# Designing a minibinder against a bacterial DUF362 domain-containing protein

How does a helix grip a surface with so few hydrophobic side chains? This site on a bacterial DUF362 domain-containing protein consists mostly of loops and is rich in glycine and histidine. A methionine, a proline and a tryptophan offer some nonpolar surface, but a binder must also accommodate arginines and exposed backbone.

Target sequence: MKRRDFLKMAAGATAAVALGPVFTGSSVLFAEDGAALPPSVWVEGGEPDVMLKAALDAYGGMGRFVSQGDVVVVKPNIGWDRIPELAGNTNPDLVAGIVKACFEAGAKKVKVFDRTCANPLRCYASSLIEEKAADAGAEVTHISDDGFVEHPLPNGKVLKSWPLYREFLEANKVINVPIAKHHGMATVTLGLKNLMGIMGGTRGNLHENFAQKIIDITMHILPTLTIIDAYRTLMAHGPSGGNPDDVKLAKTLIMSPCTVTADVTALPLFGHTLDAIPYLKEAVARGLAKNDIAALQPKKIVLQ

Starting binder sequence: MSELEELFNIIFKYLQAKGFSERSLNRFYDAYIEMYSKVVDGGDYEAIVEFLEFTRDLIDEHEEEVKEN

Backbone model:
Amino acid sequence: MKRRDFLKMAAGATAAVALGPVFTGSSVLFAEDGAALPPSVWVEGGEPDVMLKAALDAYGGMGRFVSQGDVVVVKPNIGWDRIPELAGNTNPDLVAGIVKACFEAGAKKVKVFDRTCANPLRCYASSLIEEKAADAGAEVTHISDDGFVEHPLPNGKVLKSWPLYREFLEANKVINVPIAKHHGMATVTLGLKNLMGIMGGTRGNLHENFAQKIIDITMHILPTLTIIDAYRTLMAHGPSGGNPDDVKLAKTLIMSPCTVTADVTALPLFGHTLDAIPYLKEAVARGLAKNDIAALQPKKIVLQ
Amino acid sequence: MSELEELFNIIFKYLQAKGFSERSLNRFYDAYIEMYSKVVDGGDYEAIVEFLEFTRDLIDEHEEEVKEN
């Protein structure tokens, strides 16, 4: 999909067609002036820090999500040995901005980690996320194998437990920061799939019946806030990429306190509807959307 | 099930049965995901050869580890 105008116009329409009239109930937050808070925010046309501030302001600031004294996990995608321009990993300036916003909201500690797919030292270095997040004051660590604990999944349909990263489970707040990118097998990598970065065990065992299994796990670990990096988007040959011709400078950021809502809001970036993404369909079917997906209207902010 | 998924399943089950570590099985899975996207999305069938070469190297590493332990 190569239509910038399509991206500007499509954010509000796609989910309504895919879901029909099914309602999952709603959770409505109010701004300081009494207006209902948006189900999601779509910001375009800025640098990462400017877009982040605009999206946070639409929710009344980071203090709505992070409280004084919190230990916060910021979970970017650091999966691949790629420089930021190749859009394999979350934009490092966005990660740094989020870390700073957490401290400004009163966080006691901000932790950053991800279970990489490629070599962890190279992923952390090449992405610039380790450097930029640490400079912003975060505790940046590698996931160690002894940090996983078997976590019960009482509401799982197929899985009844799975090893999950202890430091993620122990956080007071979690800010999930996927990069929006193509994925050859899952169609797209967005917020729900980004949570695989804190899953232990043998991940190949998740391959069969993936949509059921991934939702079995993620429904028990939903983050406080999802911020989808679409500053640069990998449009093909994901998840790893490597060809700059596959990268689109979309200058877009999507935010929602509901991960499913954030992911559905992002689908127009790739020209997809909910029906094309089995794990998102499963999430909606299990009632994980905190907003009416059929009537989803993101707040759109165009900078410049 | 596509031929690529059947290939994955056969090899993955073999590696599990031979006692490959969780780390090695995860490296195999990640390599499969990368190969799959290059073939299916991009028509890069050379990626299949690269995946099989990686898999051979992974097996060789395991056999050396078992031999040295």

Nothing was measured in a lab; every structure and outcome here was a computed prediction.

The 69-residue binder started with two helices on the target. From helix 1, Phe8 lay against target His207, Phe12 covered target Thr202, Gly204 and Asn205, and Gln16 hydrogen-bonded to that asparagine. Helix 2 ran from target Gly201, past Met185, to the loop carrying His237. Each mutant was made from the incumbent, meaning the best design up to that point.

## 1. Tyr32→Asn and Asp41→Met

The mutant carrying Tyr32→Asn and Asp41→Met was predicted to bind worse than the starting design, which stayed the incumbent. Binder Tyr32 had rested against target Met185, and binder Asp41 had hydrogen-bonded to the backbone of target His237. The mutant could not be placed reliably, so its contacts were unknown. Asparagine offers little nonpolar surface and methionine is a poor hydrogen-bond partner, so either could have been responsible.

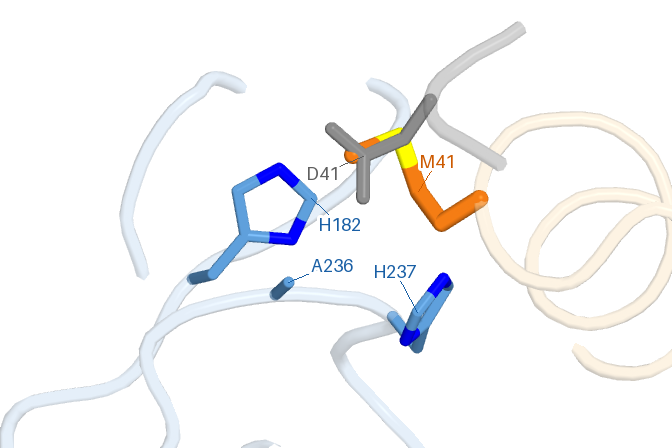
Binder Asp41→Met near target His182, Ala236 and His237, with the old side chain in gray, the new one in orange and target residues in blue. These views use one predicted model apiece and draw its polar contacts as dashes; some don't hold up in repeat predictions, and the text doesn't count them.

## 2. Tyr29→Leu and Glu34→Tyr

With Tyr29→Leu and Glu34→Tyr, predicted affinity was about unchanged, and neither was kept. Binder Leu29 still touched target Arg203 and Gly204 but lost tyrosine's reach to His207. Binder Tyr34 settled against target Trp80 and Ser240, which glutamate had only grazed. Meanwhile, binder Lys38 gained a hydrogen bond to the backbone of target Gly241 but approached the like charge of target Arg82. Gains and losses may have cancelled.

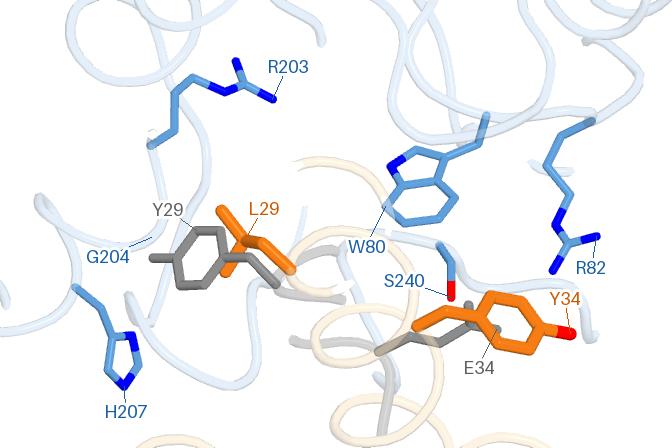
Binder Tyr29→Leu and Glu34→Tyr with target Trp80, Arg82, Arg203, Gly204, His207 and Ser240.

## 3. Glu22→Ser and Tyr32→Trp

Glu22→Ser with Tyr32→Trp scored roughly level with the incumbent and was not carried forward. Binder position 22 traded contact with target Gly201 for a hydrogen bond to Thr202. Binder Trp32 kept the contact with target Met185 and also reached His207, while binder Arg23 formed a salt bridge with target Asp145. The added contacts brought no evident benefit, although position 32 appeared to tolerate a larger ring.

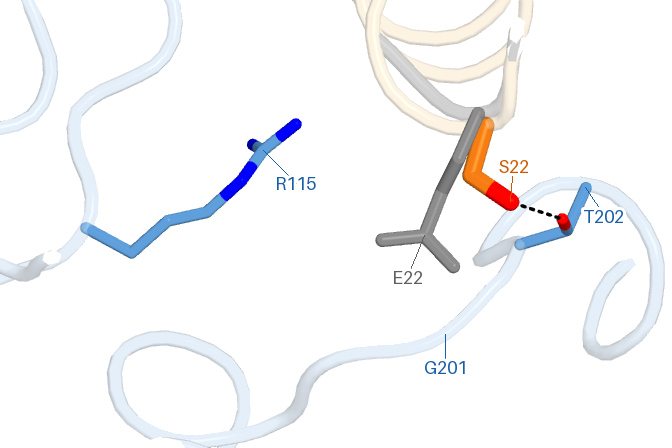
Binder Glu22→Ser beside target Arg115, Gly201 and Thr202.

## 4. Phe8→Gln and Phe12→Tyr

After Phe8→Gln and Phe12→Tyr, predicted affinity fell steeply, and the incumbent stood. The two phenylalanines had covered target Thr202, Gly204, Asn205 and His207; no dependable arrangement emerged for their replacements. Glycine lets a flat ring lie close to the backbone, and histidine also pairs well with aromatics. Removing one ring or adding a hydroxyl to the other plausibly spoiled that fit.

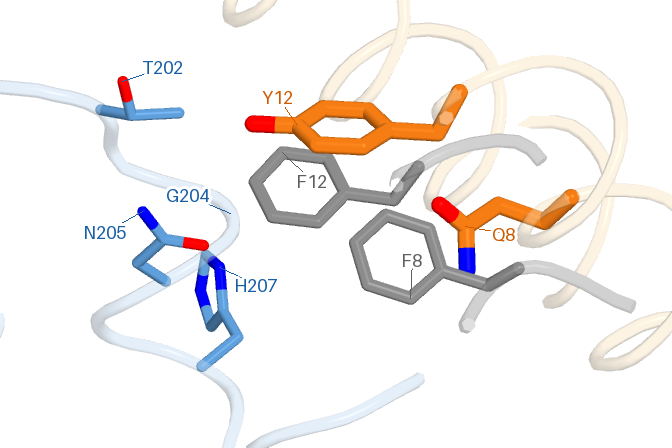
Binder Phe8→Gln and Phe12→Tyr with target Thr202, Gly204, Asn205 and His207.

## 5. Tyr29→Ser and Asp30→Glu

Tyr29→Ser plus Asp30→Glu scored far below the incumbent and was dropped. Binder Tyr29 had spanned target Arg203, Gly204 and His207, while binder Asp30 touched target Cys117 and formed a salt bridge with Arg203. The mutant's binding mode was uncertain. Serine probably left a gap that leucine had partly filled in mutant 2, though glutamate's extra length could also have misplaced the charge.

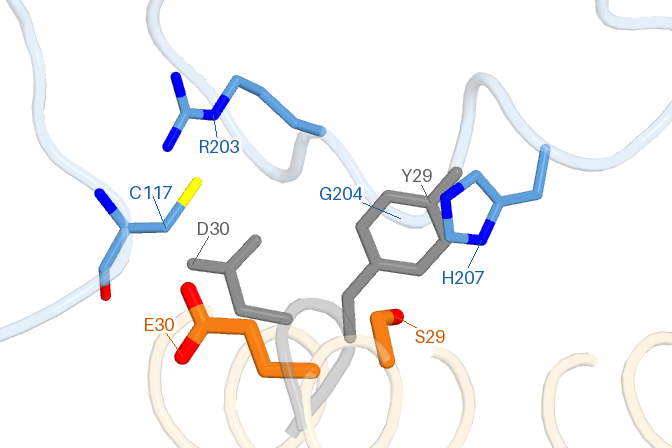
Binder Tyr29→Ser and Asp30→Glu among target Cys117, Arg203, Gly204 and His207.

## 6. Glu22→Tyr and Asn26→Asp

Together, Glu22→Tyr and Asn26→Asp were expected to reduce affinity greatly, so both were discarded. Binder Glu22 had touched target Gly201, and binder Asn26 had hydrogen-bonded to the backbone of target Gly201 and Arg203. No trustworthy complex was obtained. Aspartate has asparagine's shape but cannot donate a hydrogen bond, and its charge is costly to bury. That offered one explanation, with the bulky tyrosine another.

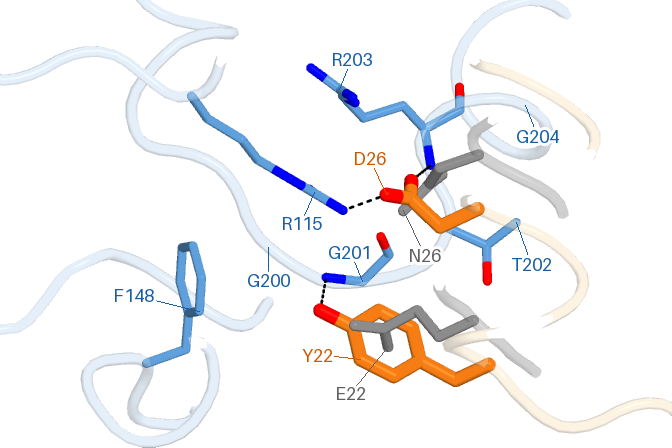
Binder Glu22→Tyr and Asn26→Asp near target Arg115, Phe148 and Gly200 through Gly204.

## 7. Asn26→Ser and Tyr29→Lys

The Asn26→Ser, Tyr29→Lys mutant was predicted to bind far worse and was set aside. It had no well-defined position on the target. Serine may have been too short for asparagine's backbone hydrogen bonds, and lysine would have put a positive charge where the binder's ring had lain against target Arg203.

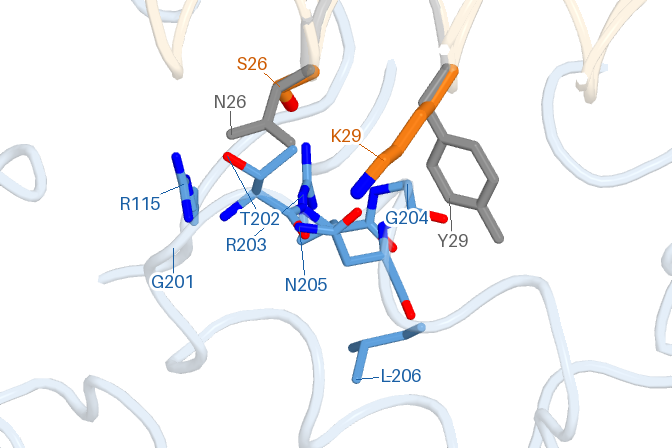
Binder Asn26→Ser and Tyr29→Lys laid onto the incumbent's pose, with target Arg115 and Gly201 through Leu206.

## 8. Asn26→Ser, Asp30→Leu, Ile33→Trp and Asp41→Leu

With Asn26→Ser, Asp30→Leu, Ile33→Trp and Asp41→Leu, predicted affinity decreased sharply, leaving the starting design in place. The new contacts could not be established, but leucines could reproduce neither the salt bridge to target Arg203 nor the hydrogen bond to the His237 backbone. Serine again shortened binder position 26, and tryptophan may have crowded target Met185 and Pro239, where isoleucine had fitted. No single substitution could be blamed.

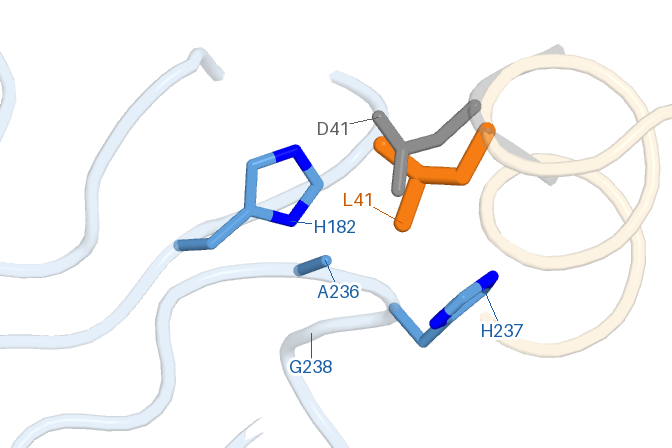
Binder Asp41→Leu laid onto the incumbent's pose, with target His182, Ala236, His237 and Gly238.

## 9. Glu22→Thr and Asn26→Glu

Glu22→Thr combined with Asn26→Glu scored far below the incumbent and was not kept. The original residues had met the target at Gly201 and Arg203, whereas the mutant found no convincing fit. Since serine had been tolerated at binder position 22 in mutant 3, suspicion fell more on Glu26, which was longer than asparagine, charged and lacking a side-chain donor.

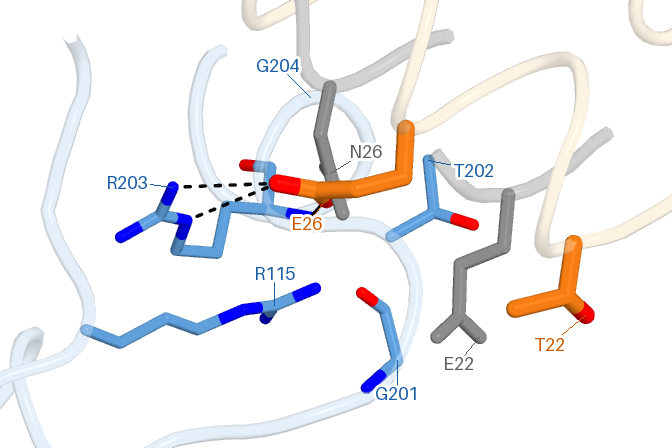
Binder Glu22→Thr and Asn26→Glu beside target Arg115 and Gly201 through Gly204.

## 10. Glu5→Asp and Asp57→Lys

On introducing Glu5→Asp and Asp57→Lys, predicted affinity rose, and this mutant became the incumbent. Binder Glu5 had only brushed target His207, but the shorter Asp5 hydrogen-bonded to it. Binder Tyr29 also gained a hydrogen bond to that histidine, and binder Asp41 gained one to target His182, although binder Asp30 lost its salt bridge with target Arg203.

The histidine bonds may have outweighed that loss. Position 57, on binder helix 3, had no persistent target contact before or after, but an indirect contribution from its charge reversal could not be excluded.

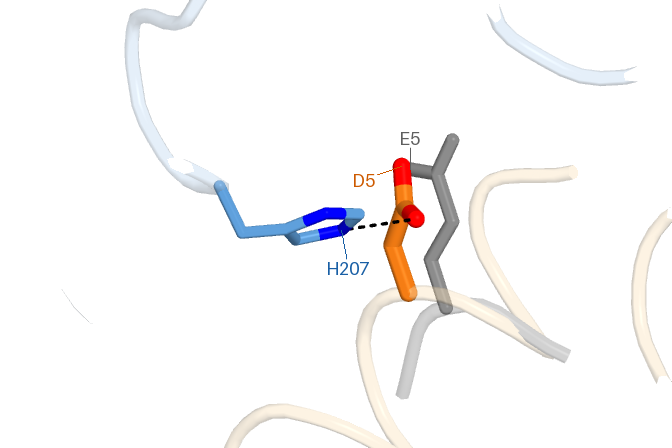
Binder Glu5→Asp beside target His207.

## 11. Glu34→Val and Phe51→Leu

Adding Glu34→Val and Phe51→Leu was expected to enhance affinity, and both joined the incumbent. Where glutamate had skimmed target Trp80 and Ser240, binder Val34 sat against Trp80, a natural partner for a nonpolar side chain. Binder Asp30 recovered its salt bridge with target Arg203, while binder Asp41 lost its bond to target His182. Position 51 in binder helix 3 made no lasting target contact in either form, so any effect there presumably came through the binder's own fold.

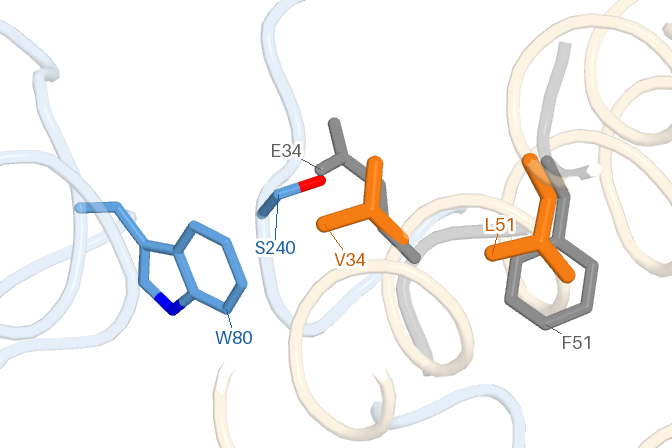
Binder Glu34→Val and Phe51→Leu, with target Trp80 and Ser240.

## 12. Phe12→Arg, Glu22→Gly, Asp30→Leu and Ile33→Ser

The combination of Phe12→Arg, Glu22→Gly, Asp30→Leu and Ile33→Ser was predicted to bind much worse, and none was retained. With the complex too uncertain to interpret, only the old contacts offered clues. The binder gave up its ring over target Thr202, Gly204 and Asn205, its side chain against Gly201, its countercharge for Arg203, and its hydrophobic cover for Met185 and Pro239. Glycine might also have loosened helix 2.

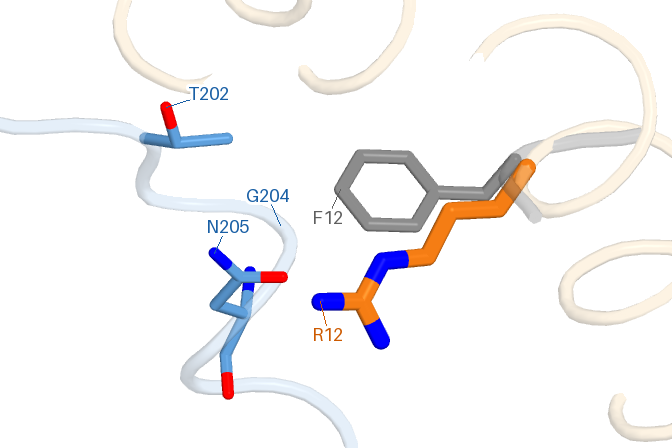
Binder Phe12→Arg laid onto the incumbent's pose, with target Thr202, Gly204 and Asn205.

## 13. Phe8→Asn, Glu22→His, Asn26→Gln and Tyr29→Trp

With Phe8→Asn, Glu22→His, Asn26→Gln and Tyr29→Trp, predicted affinity fell a long way, and the incumbent held. All four original residues had contacted the target stretch from Gly201 to His207, and the mutant could not be positioned with confidence. Glutamine preserved the amide at binder position 26 but lengthened its reach, perhaps too much. The missing ring at position 8 or the larger side chains at 22 and 29 could equally have contributed.

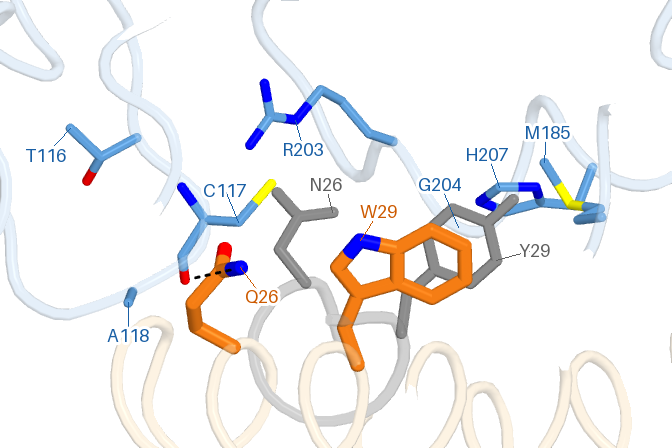
Binder Asn26→Gln and Tyr29→Trp with target Cys117, Met185, Arg203, Gly204 and His207.

## 14. Tyr14→Phe, Lys38→Arg, Val40→Thr and Gly42→Ser

The mutant bearing Tyr14→Phe, Lys38→Arg, Val40→Thr and Gly42→Ser scored above the incumbent and replaced it. Binder Gly42 had scarcely reached target His237, whereas Ser42 hydrogen-bonded to it. Binder Arg38 made a glancing contact with the same histidine, where lysine had made no consistent contact, and binder Tyr29 added packing against target Met185. Binder positions 14 and 40 remained without regular target partners. The serine bond was the most direct explanation, but it was never tested alone.

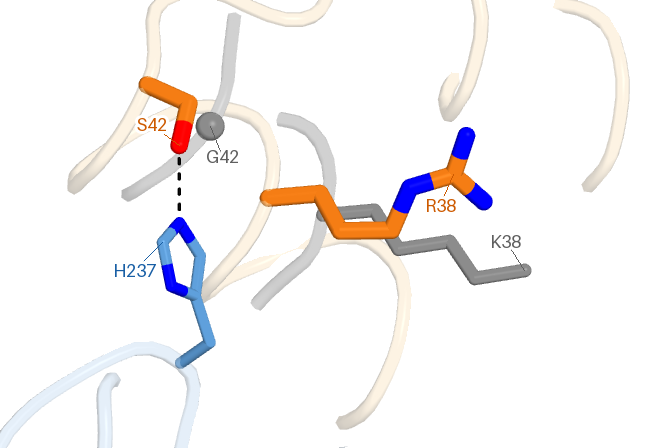
Binder Gly42→Ser and Lys38→Arg beside target His237.

## 15. Asp5→Leu and Glu22→Asn

Following Asp5→Leu and Glu22→Asn, predicted affinity decreased greatly, and neither was adopted. Binder Leu5 still touched target His207 but could not form aspartate's hydrogen bond. Binder Asn22 stayed against target Gly201 and added a hydrogen bond to Thr202, while binder Ser37 gained one to the backbone of target Gly184. Losing a polar partner for His207 may have mattered, but the contacts did not explain so large a fall.

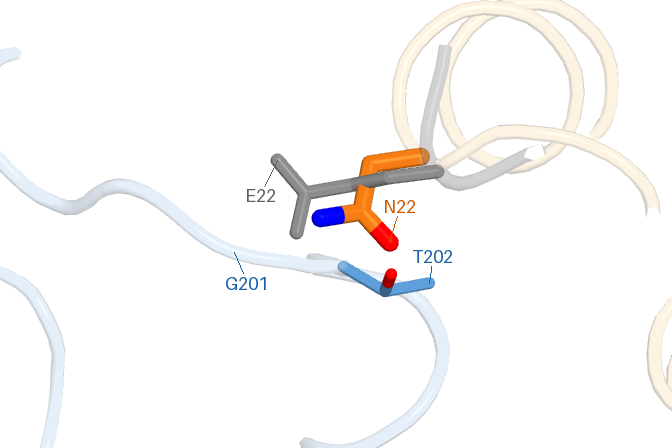
Binder Glu22→Asn beside target Gly201 and Thr202.

## The best design

Mutant 14 was the best overall and was predicted to bind far better than the start, with a confidently modelled interface. It carried Glu5→Asp, Tyr14→Phe, Glu34→Val, Lys38→Arg, Val40→Thr, Gly42→Ser, Phe51→Leu and Asp57→Lys.

Final binder sequence: MSELDELFNIIFKFLQAKGFSERSLNRFYDAYIVMYSRVTDSGDYEAIVELLEFTRKLIDEHEEEVKEN

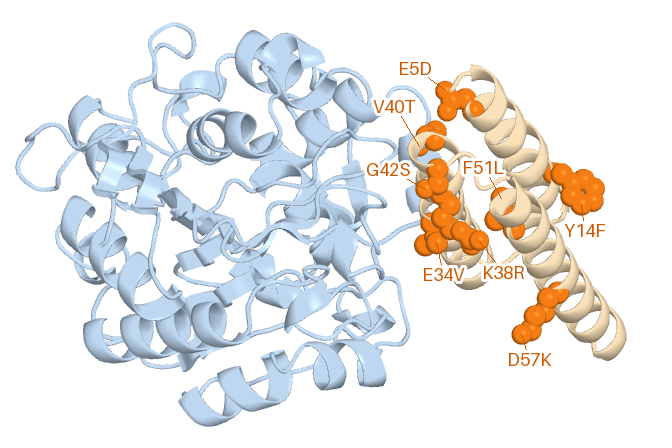
The whole final complex, with the target in pale blue, the binder in pale orange and side chains that differ from the start as orange spheres.

## What this target wants from a binder

The predictions favored keeping the center of the interface and refining its edges. Substitutions always came in groups, so preferences at single positions remained inferences.

For packing, they favored binder Phe8, Phe12 and Tyr29 over the target's Thr202 to His207 stretch, with an aromatic at binder position 32, Ile33 and the untested Tyr36 around target Met185. The favored polar anchors were a short neutral amide at binder position 26 for the target's Gly201 and Arg203 backbone, and aspartates at 30 and 41 for target Arg203 and the His237 backbone, respectively.

At the edges, the favored designs gave target histidines short hydrogen-bonding partners, with binder Asp5 for His207 and Ser42 for His237, and set nonpolar Val34 against target Trp80.

The combinations to avoid, by these predictions, replaced binder Asn26, exchanged central hydrophobic residues for small polar or charged ones, or made the interface aspartates nonpolar. Extra contacts alone did not guarantee higher predicted affinity.